# Substitutions in a nanobody designed against propanoyl-CoA C-acyltransferase

The target is propanoyl-CoA C-acyltransferase from Bacillaceae.

Target sequence: MAEQSVHNMWQTIEEKLKNNPAPHQNMQGVYEVQLKDETDGVYQLEFDHGEITVYTTKEKEPLCILKMKTAHFNAFLKGELNSTTAFMTGKLKIDGQIGQALKLDQLLKQYDFSDI

Starting nanobody, numbered sequentially along the chain: EVKLVESGGGLVQPGGSLRLSCAASGGSANFIVIGWYRQTPGKQRDLVADISVGGGIDYGDSVKGRFTISRDNTKNTVYLQMNSLKPEDTAVYYCARLDLFDHGDEEKLVTYWGQGTQVTVSS

Predicted starting complex, target first:
């Protein structure tokens, strides 16, 4: 059930980003999220000028990788966990292009994920 | 080298007030966020309040409405006004700052922590 809940979360993310592409019209590239407490918990968001694809496996080389526990990622999406606090306290680790991780953070805050 | 120096801690009765100051030495060109965290023995540091380079402010749930973070016009000093203090606010309060250094192909997040100032709320 937890595995199904995570997949439903990613499906919701994909749907919201597809339904409102304007905030990511100028984005291109792959962003990876690793959920540290999930077996095979690798997910990728691919942006291509308003098009979005979510992969549930590692498919492409990402610009950056965000590593965190599932509960922290959920809280982050809902606006319940400040990304800076998560980084300062070790709940979030970032590999790759940090400026891209900031772009992703700013993008996701433009959407309402309170229903996840 | 950025250094953060906290001041203003002390002993206060429940319902009282304190104002913490954090003086930052060094430049602010790469600064992203500065704020306050607190820690009780055996626990992790928790967010009290922060203020971003863009001016956005965030508070921990337990201090909303009682604490106010502010930054002066020079952006070298950050204040935390703590009102309606409770025994559960007793902690070491740390000033903390996050910078992003972007030098061509390398990006680096750098954290700075002050030494901390004790706040004790006791009857």
């Amino acid at each position: 059930m937890a595995e199904q809940s995570v997949h439903n979360m990613w499906q919701t993310i994909e749907e919201k980003l597809k339904n409102n592409p304007a905030p990511h019209q100028n984005m291109q590239g792959v962003y990876e999220v690793q959920l540290k407490d999930e077996t095979d918990g690798v997910y990728q968001l691919e942006f291509d000028h308003g098009e979005i694809t979510v992969y549930t496996t590692k498919e492409k080389e990402p610009l950056c990788i965000l590593k965190m526990k599932t509960a922290h990622f959920n809280a982050f999406l809902k606006g319940e966990l400040n990304s800076t606090t998560a980084f300062m306290t070790g709940k979030l680790k970032i590999d790759g292009q940090i400026g891209q991780a900031l772009k992703l953070d700013q993008l996701l805050k433009q959407y309402d994920f309170s229903d996840i | 080298e950025v250094k953060l120096v906290e001041s203003g801690g002390g002993l206060v009765q429940p319902g009282g007030s304190l104002r913490l100051s954090c003086a930052a030495s060094g430049g602010s060109a790469n600064f992203i966020v500065i704020g306050w965290y607190r820690q009780t023995p055996g626990k992790q540091r928790d967010l009290v309040a922060d203020i971003s380079v863009g001016g956005g402010i965030d508070y921990g749930d337990s201090v909303k409405g009682r604490f106010t973070i502010s930054r002066d016009n020079t952006k070298n000093t950050v204040y935390l006004q703590m009102n309606s203090l409770k025994p559960e606010d007793t902690a070491v309060y740390y000033c903390a700052r996050l910078d992003l250094f972007d030098h061509g192909d390398e990006e680096k997040l750098v954290t700075y922590w002050g030494q901390g100032t004790q706040v004790t709320v006791s009857s």

All structures and binding effects described here are computed predictions, and none has been measured.

## D58G

D58G is predicted to bind far worse than the starting design, which remains the parent, the best design so far. Asp58, in the nanobody's CDR2 loop, forms a hydrogen bond with Asn82 in a target loop. Glycine has no side chain to make that bond, and the candidate has no reliable modelled pose. The loss may reflect the missing polar anchor, a more flexible backbone, or both.

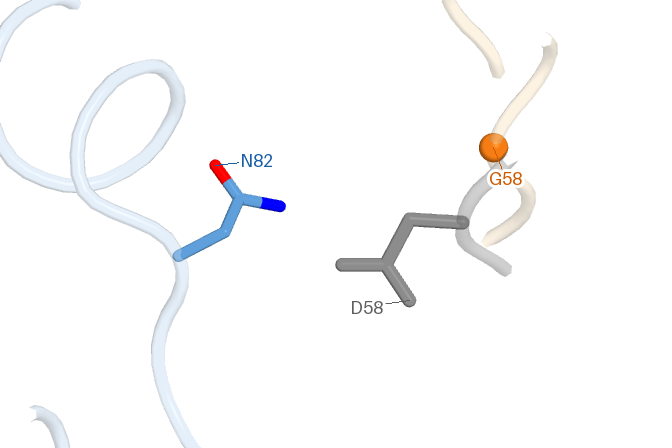
D58G beside target Asn82, with the old side chain in gray, the new residue in orange and the target in blue. Throughout, dashed lines are the polar contacts of just the one model drawn; only those that persist from model to model count as bonds in the text.

## V33M

V33M is predicted to improve binding. Val33 in CDR1 rests against target Thr84, while methionine keeps that contact and also reaches target Met88, about one helical turn along. A long, flexible, nonpolar side chain probably covers this helix face more fully than a short, branched one. Elsewhere, framework Gln44 gains a hydrogen bond to target Lys91. This candidate becomes the parent.

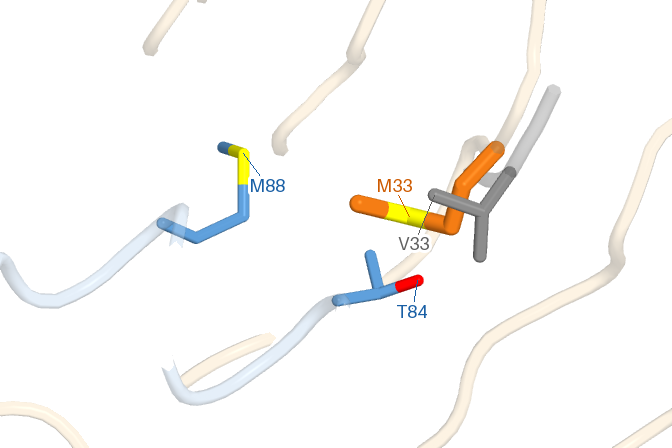
V33M with target Thr84 and Met88.

## L98G

With L98G, the nanobody is predicted to bind much worse. Leu98 in CDR3 lies against Phe87 and Met88, two hydrophobic residues on the target helix. With glycine there, the binder cannot be placed with confidence. Removing the side chain plausibly leaves a hole in the hydrophobic center of the interface, and the parent keeps Leu98.

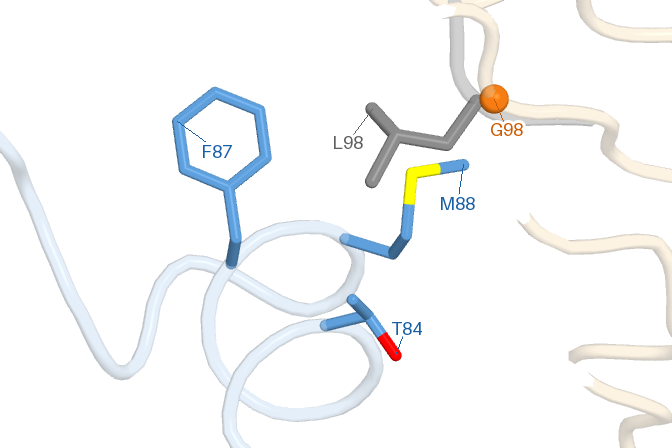
L98G near target Thr84, Phe87 and Met88.

## L98D

L98D is predicted to impair binding severely and is set aside. The leucine contacts with target Phe87 and Met88 give way to a complex with no dependable arrangement. Aspartate branches much as leucine does, but it is charged. Burying it here would probably strip water from its carboxylate without supplying a polar partner in return.

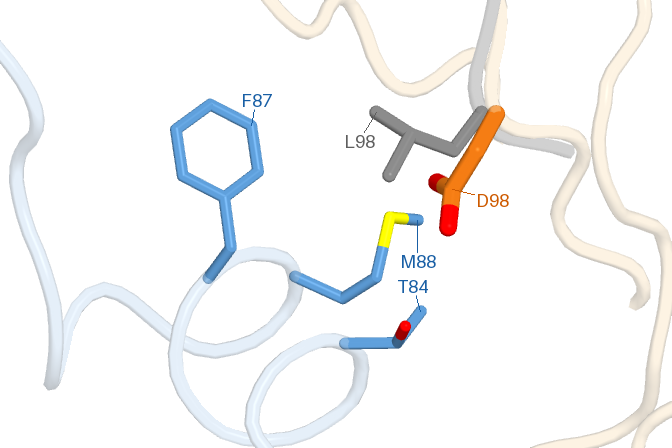
L98D overlaid on the parent's pose, with target Thr84, Phe87 and Met88.

## L109K

The L109K candidate is predicted to bind far worse, so the parent stands. Leu109 in CDR3 spans target Phe87 and Ile98, linking two helical parts of the site. The lysine variant yields no trustworthy pose. Although lysine has a long hydrocarbon stem, its charged tip is probably a poor match for these nonpolar neighbors.

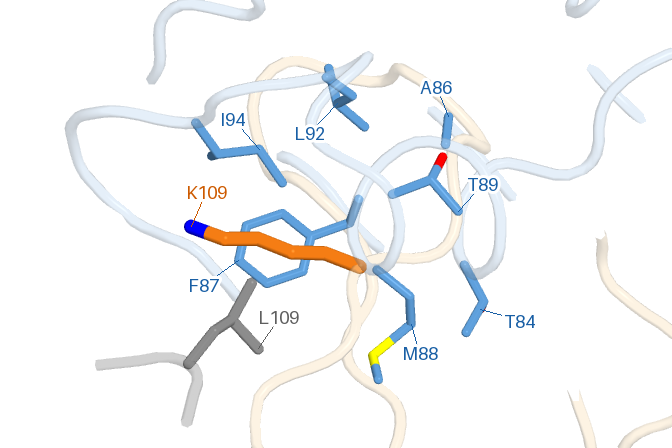
L109K overlaid on the parent's pose, among target residues including Thr84, Phe87, Met88 and Ile94.

## M33I+E107Y

Together, M33I+E107Y are predicted to impair binding. Binder Ile33 still touches target Thr84 but loses Met88. In the parent, CDR3 Glu107 lies against target Ile98 and hydrogen-bonds to the backbone of Ile98 and Gly99. Tyrosine gives up those bonds and leans on target Gly99 and Leu102.

The pose also shifts. Binder Asp50 gains a hydrogen bond to target Thr85, and binder Leu100 meets target Leu102. Meanwhile, framework Tyr37 loses its packing and hydrogen bond with Thr85, and Gln44 loses its bond to target Lys91. The new contacts apparently do not repay the lost ones, though neither substitution can be blamed alone. Neither is kept.

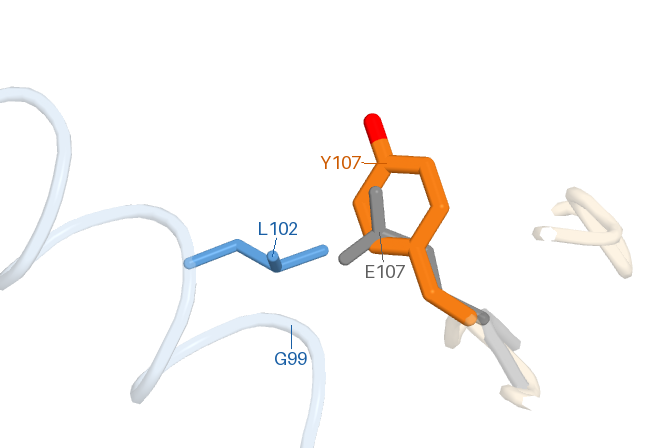
E107Y with target Gly99 and Leu102, the parent overlaid on the candidate's pose.

## L98M+E107S

L98M+E107S is predicted to bind much worse and is dropped. No reliable pose emerges to show what replaces the contacts of Leu98 with target Phe87 and Met88, or the bonds from Glu107 to the target backbone. Methionine is nonpolar but lacks leucine's branched shape, while serine may be too short to reach that backbone. Either change, or both, could be responsible.

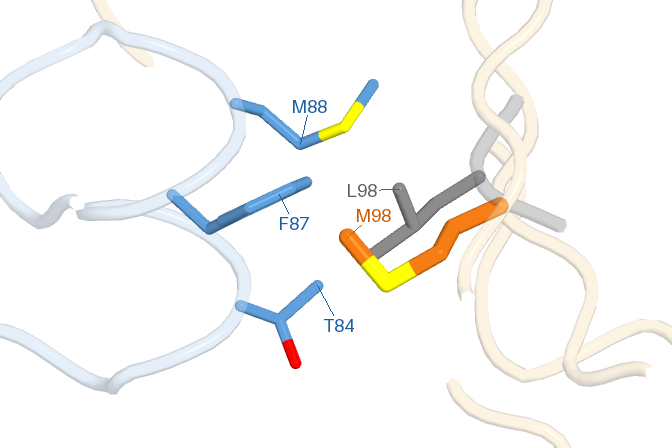
L98M beside target Thr84, Phe87 and Met88.

## I32Y

I32Y is predicted to impair binding greatly. Ile32 in CDR1 only grazes target Leu102, yet the tyrosine variant has no well-defined placement. So slight a contact does not explain so large a loss. Isoleucine may help support the binder's loops in a space that cannot take an aromatic ring. The parent retains Ile32.

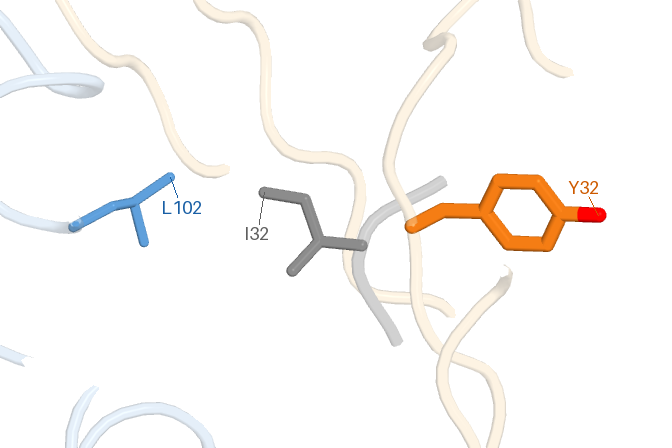
I32Y overlaid on the parent's pose, near target Leu102.

## L98Y

A nanobody carrying L98Y is predicted to bind far worse, and the parent is unchanged. Where leucine fits against target Phe87 and Met88, tyrosine gives no convincing complex. An aromatic ring can be a good partner for both of those residues, but here its bulk or its hydroxyl may be hard to accommodate.

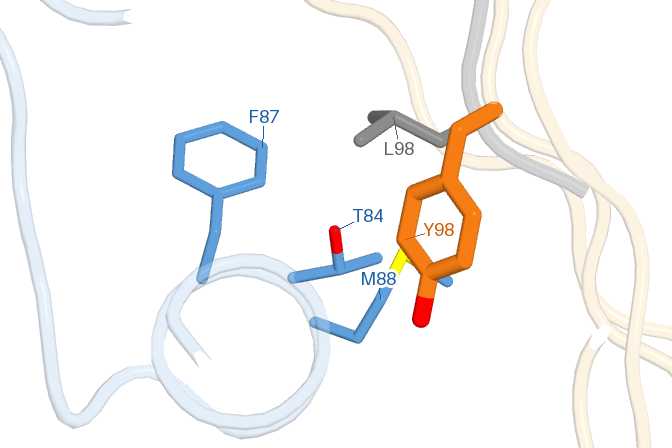
L98Y superimposed on the parent's pose, with target Thr84, Phe87 and Met88.

## I32D+L98W

I32D+L98W is predicted to impair binding severely and is not carried forward. The parent's Ile32 brushes target Leu102 and its Leu98 contacts target Phe87 and Met88, whereas the candidate's pose is too uncertain to assign contacts. Aspartate puts a charge at a formerly nonpolar position, and tryptophan may crowd the target helix. Their effects cannot be separated.

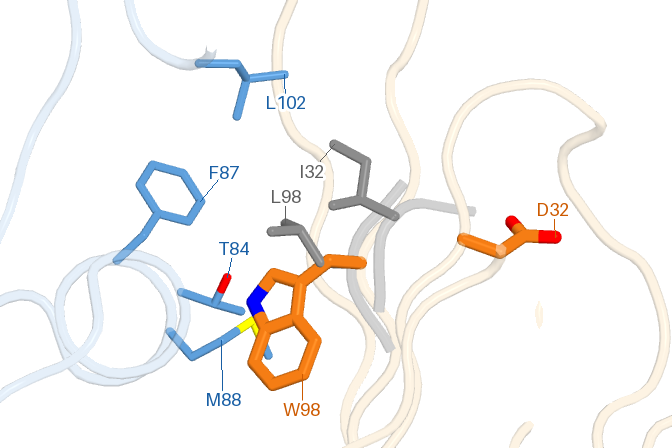
I32D+L98W overlaid on the parent's pose, with target Thr84, Phe87, Met88 and Leu102.

## R97I

With R97I, the candidate is predicted to bind much worse, so Arg97 stays. This residue, at the base of CDR3, makes only marginal contact with target Met88, and the isoleucine variant cannot be positioned reliably. Direct contacts do not account for the result. One possibility is that arginine helps hold the loop so that neighboring Leu98 faces the target.

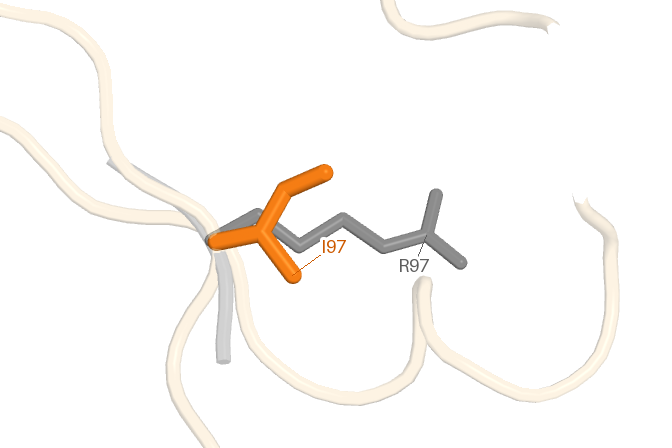
R97I overlaid on the parent's pose, with no target residue close enough to draw.

## E107V+L109W

E107V+L109W is predicted to bind far worse. Binder Trp109 keeps leucine's contacts with target Phe87 and Ile98 and adds Thr84, Ile94 and Leu102. Binder Val107 touches target Gly99 but loses glutamate's backbone hydrogen bonds and its contact with Ile98.

Elsewhere, binder Asp50 bonds to target Thr85 and binder Leu98 reaches target Thr84, while the framework links from Tyr37 to target Thr85 and from Gln44 to target Lys91 disappear. Broader hydrophobic contact may be unable to offset the lost hydrogen bonds, or tryptophan may itself be too bulky. Both substitutions are discarded.

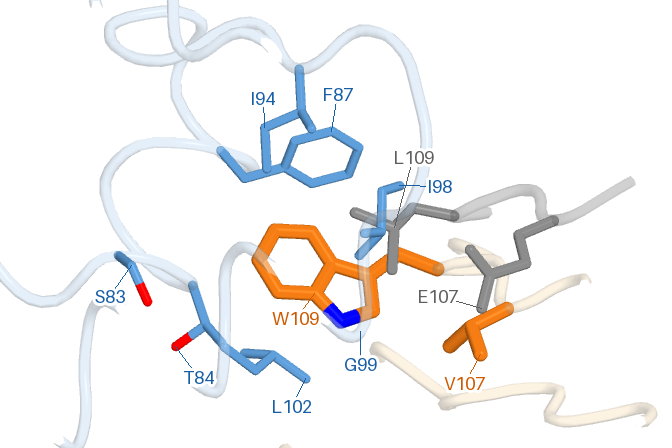
E107V+L109W among target residues including Thr84, Phe87, Ile94, Ile98, Gly99 and Leu102.

## L98W+E107Q

The pair L98W+E107Q is predicted to impair binding greatly, leaving the parent in place. The candidate has no dependable pose. Glutamine could in principle bond to the backbone of target Ile98 and Gly99 as glutamate does, though it lacks the charge. Tryptophan is much larger than the leucine that fits against target Phe87 and Met88. The other results at position 98 make it a plausible cause, but E107Q is not tested alone.

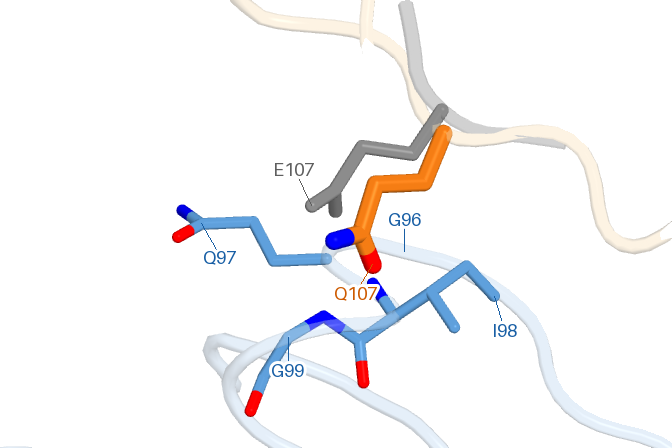
E107Q overlaid on the parent's pose, with target Gly96, Gln97, Ile98 and Gly99.

## S28T+T111G

S28T+T111G is predicted to bind better. Position 28 in CDR1 makes no consistent target contact as either serine or threonine. Thr111 in CDR3 sits against target Phe87 and Met88, whereas glycine only skims Met88. Framework Tyr37 also loses contact with Met88, and framework Leu47 with target Thr85.

These lost contacts do not explain a gain. Glycine might relieve crowding or let CDR3 bend more favorably, and Thr28 might influence the shape of CDR1, but neither can be credited alone. Both join Met33 in the new parent.

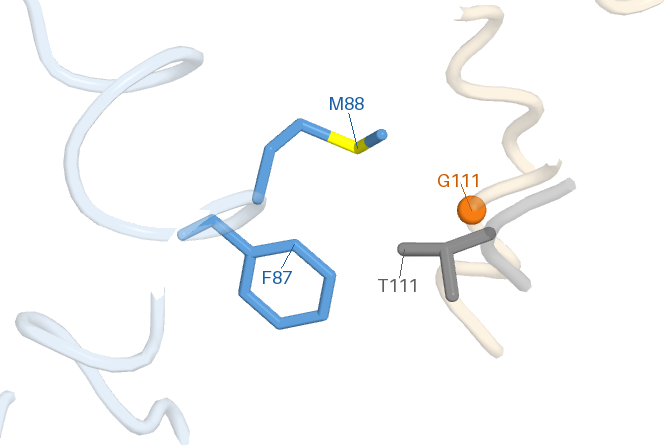
T111G beside target Phe87 and Met88.

## E107Y+G111V

E107Y+G111V is predicted to impair binding severely. Binder Tyr107 touches target Gly99 but loses the backbone hydrogen bonds and the contact with Ile98. Binder Val111 meets target Met88 more fully than glycine does.

In the shifted pose, binder Tyr37 regains target Met88, and binder Leu47 and Asp50 engage target Thr85 through packing and a hydrogen bond, respectively. However, Tyr37 lets go of Thr85, and binder Gln44 of target Lys91. This resembles the trade in the other modelled poses lacking Glu107, suggesting that the parent's polar contacts work as a set. The parent is retained.

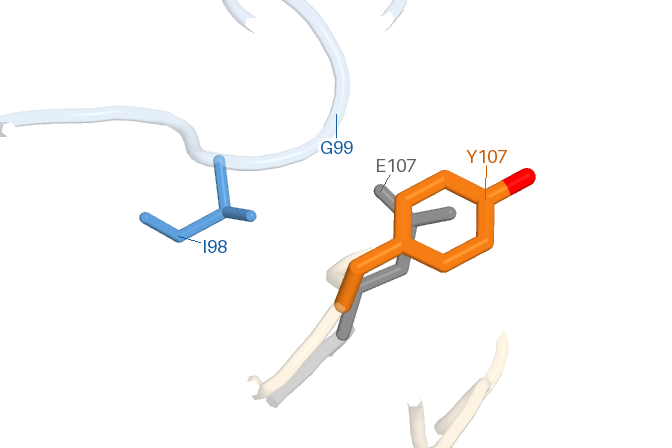
E107Y with target Ile98 and Gly99, the parent overlaid on the candidate's pose.

## G111N

On its own, G111N is predicted to make the nanobody bind far worse. Asparagine presses against target Met88, which glycine hardly reaches, and binder Tyr37 also regains contact with that residue. Added contact is therefore a poor guide here. A polar amide may be costly beside the nonpolar methionine, or the loop may favor glycine's small size and backbone freedom. Gly111 stays.

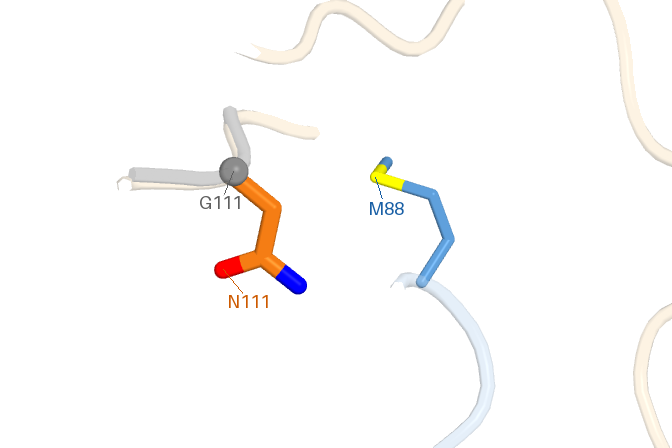
G111N next to target Met88.

## L100F

L100F is predicted to improve binding. Leu100 in CDR3 contacts target Ile98, and phenylalanine covers both Ile98 and Leu102, about a turn apart on a helix. The larger ring appears to extend the hydrophobic contact without costing interactions elsewhere. This candidate becomes the parent.

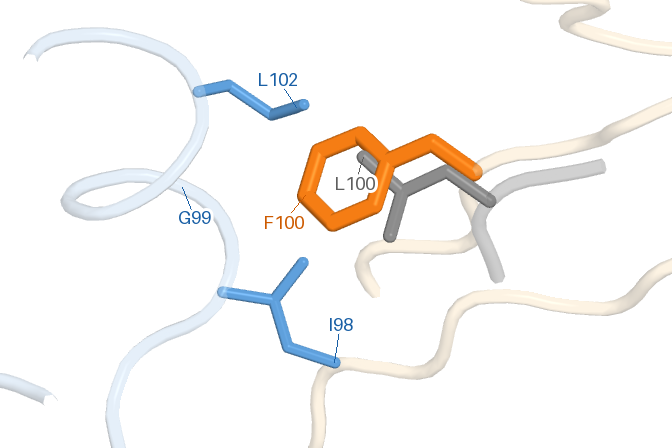
L100F with target Ile98, Gly99 and Leu102.

## Y112N

The Y112N candidate is predicted to bind much worse and is not kept. Tyr112 in CDR3 has only a glancing contact with target Met88, yet asparagine leaves the complex without a reliable pose. The interface offers little explanation. The ring may instead support CDR3 through packing within the nanobody.

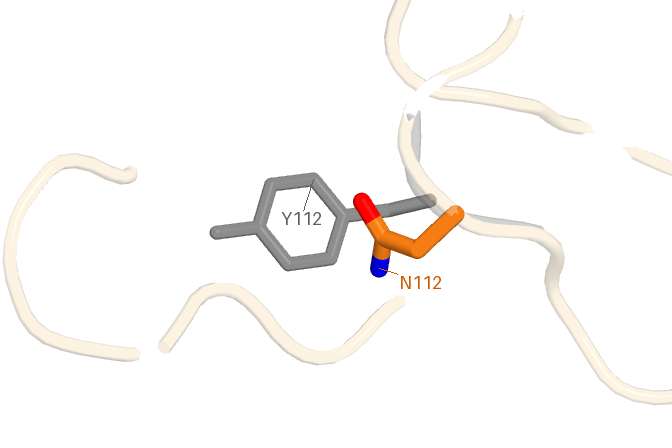
Y112N overlaid on the parent's pose, with no target residue near enough to show.

## S28T+V33M+L100F+T111G

The highest-ranked design in the series carries S28T+V33M+L100F+T111G. It is predicted to bind far better than the starting nanobody, and its interface is modelled with confidence.

Final sequence: EVKLVESGGGLVQPGGSLRLSCAASGGTANFIMIGWYRQTPGKQRDLVADISVGGGIDYGDSVKGRFTISRDNTKNTVYLQMNSLKPEDTAVYYCARLDFFDHGDEEKLVGYWGQGTQVTVSS

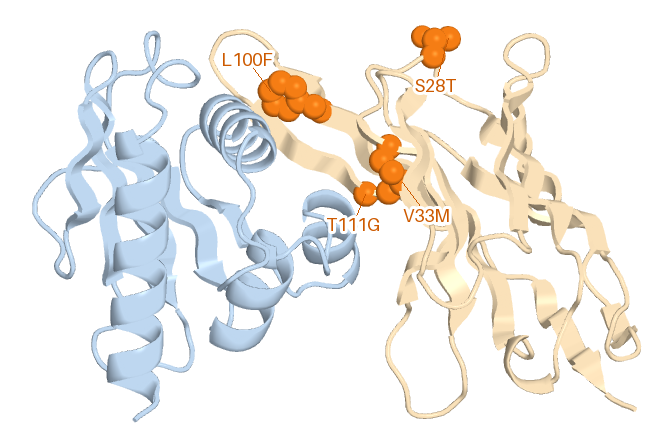
The whole final complex, with the target in pale blue, the binder in pale orange and the side chains that differ from the start as orange spheres.

## What this target wants from a binder

The predictions favor well-fitted nonpolar side chains over two helical patches of the target, one formed by Thr84, Phe87 and Met88, and the other by Ile98 and Leu102. Binder Met33, Leu98 and Trp113 cover the first, Phe100 covers the second, and Leu109 bridges them. Greater hydrophobic reach is favored at positions 33 and 100. At position 98, leucine outranks every alternative tried.

The favored design surrounds this core with hydrogen bonds. Binder Asp50 and Asp58 engage target Asn82, binder Tyr37 and Gln44 engage target Thr85 and Lys91 respectively, and binder Glu107 meets the backbone of target Ile98 and Gly99. The predictions support keeping acidic residues at 58 and 107, although the evidence for 107 comes only from paired substitutions. They also favor glycine at 111, most directly over asparagine.

The predictions argue against putting charge at binder positions 98 or 109, emptying or overfilling position 98, and trading the parent's hydrogen bonds for bulk. They also favor retaining binder Ile32, Arg97 and Tyr112, which scarcely contact the target but may hold the binding loops in shape.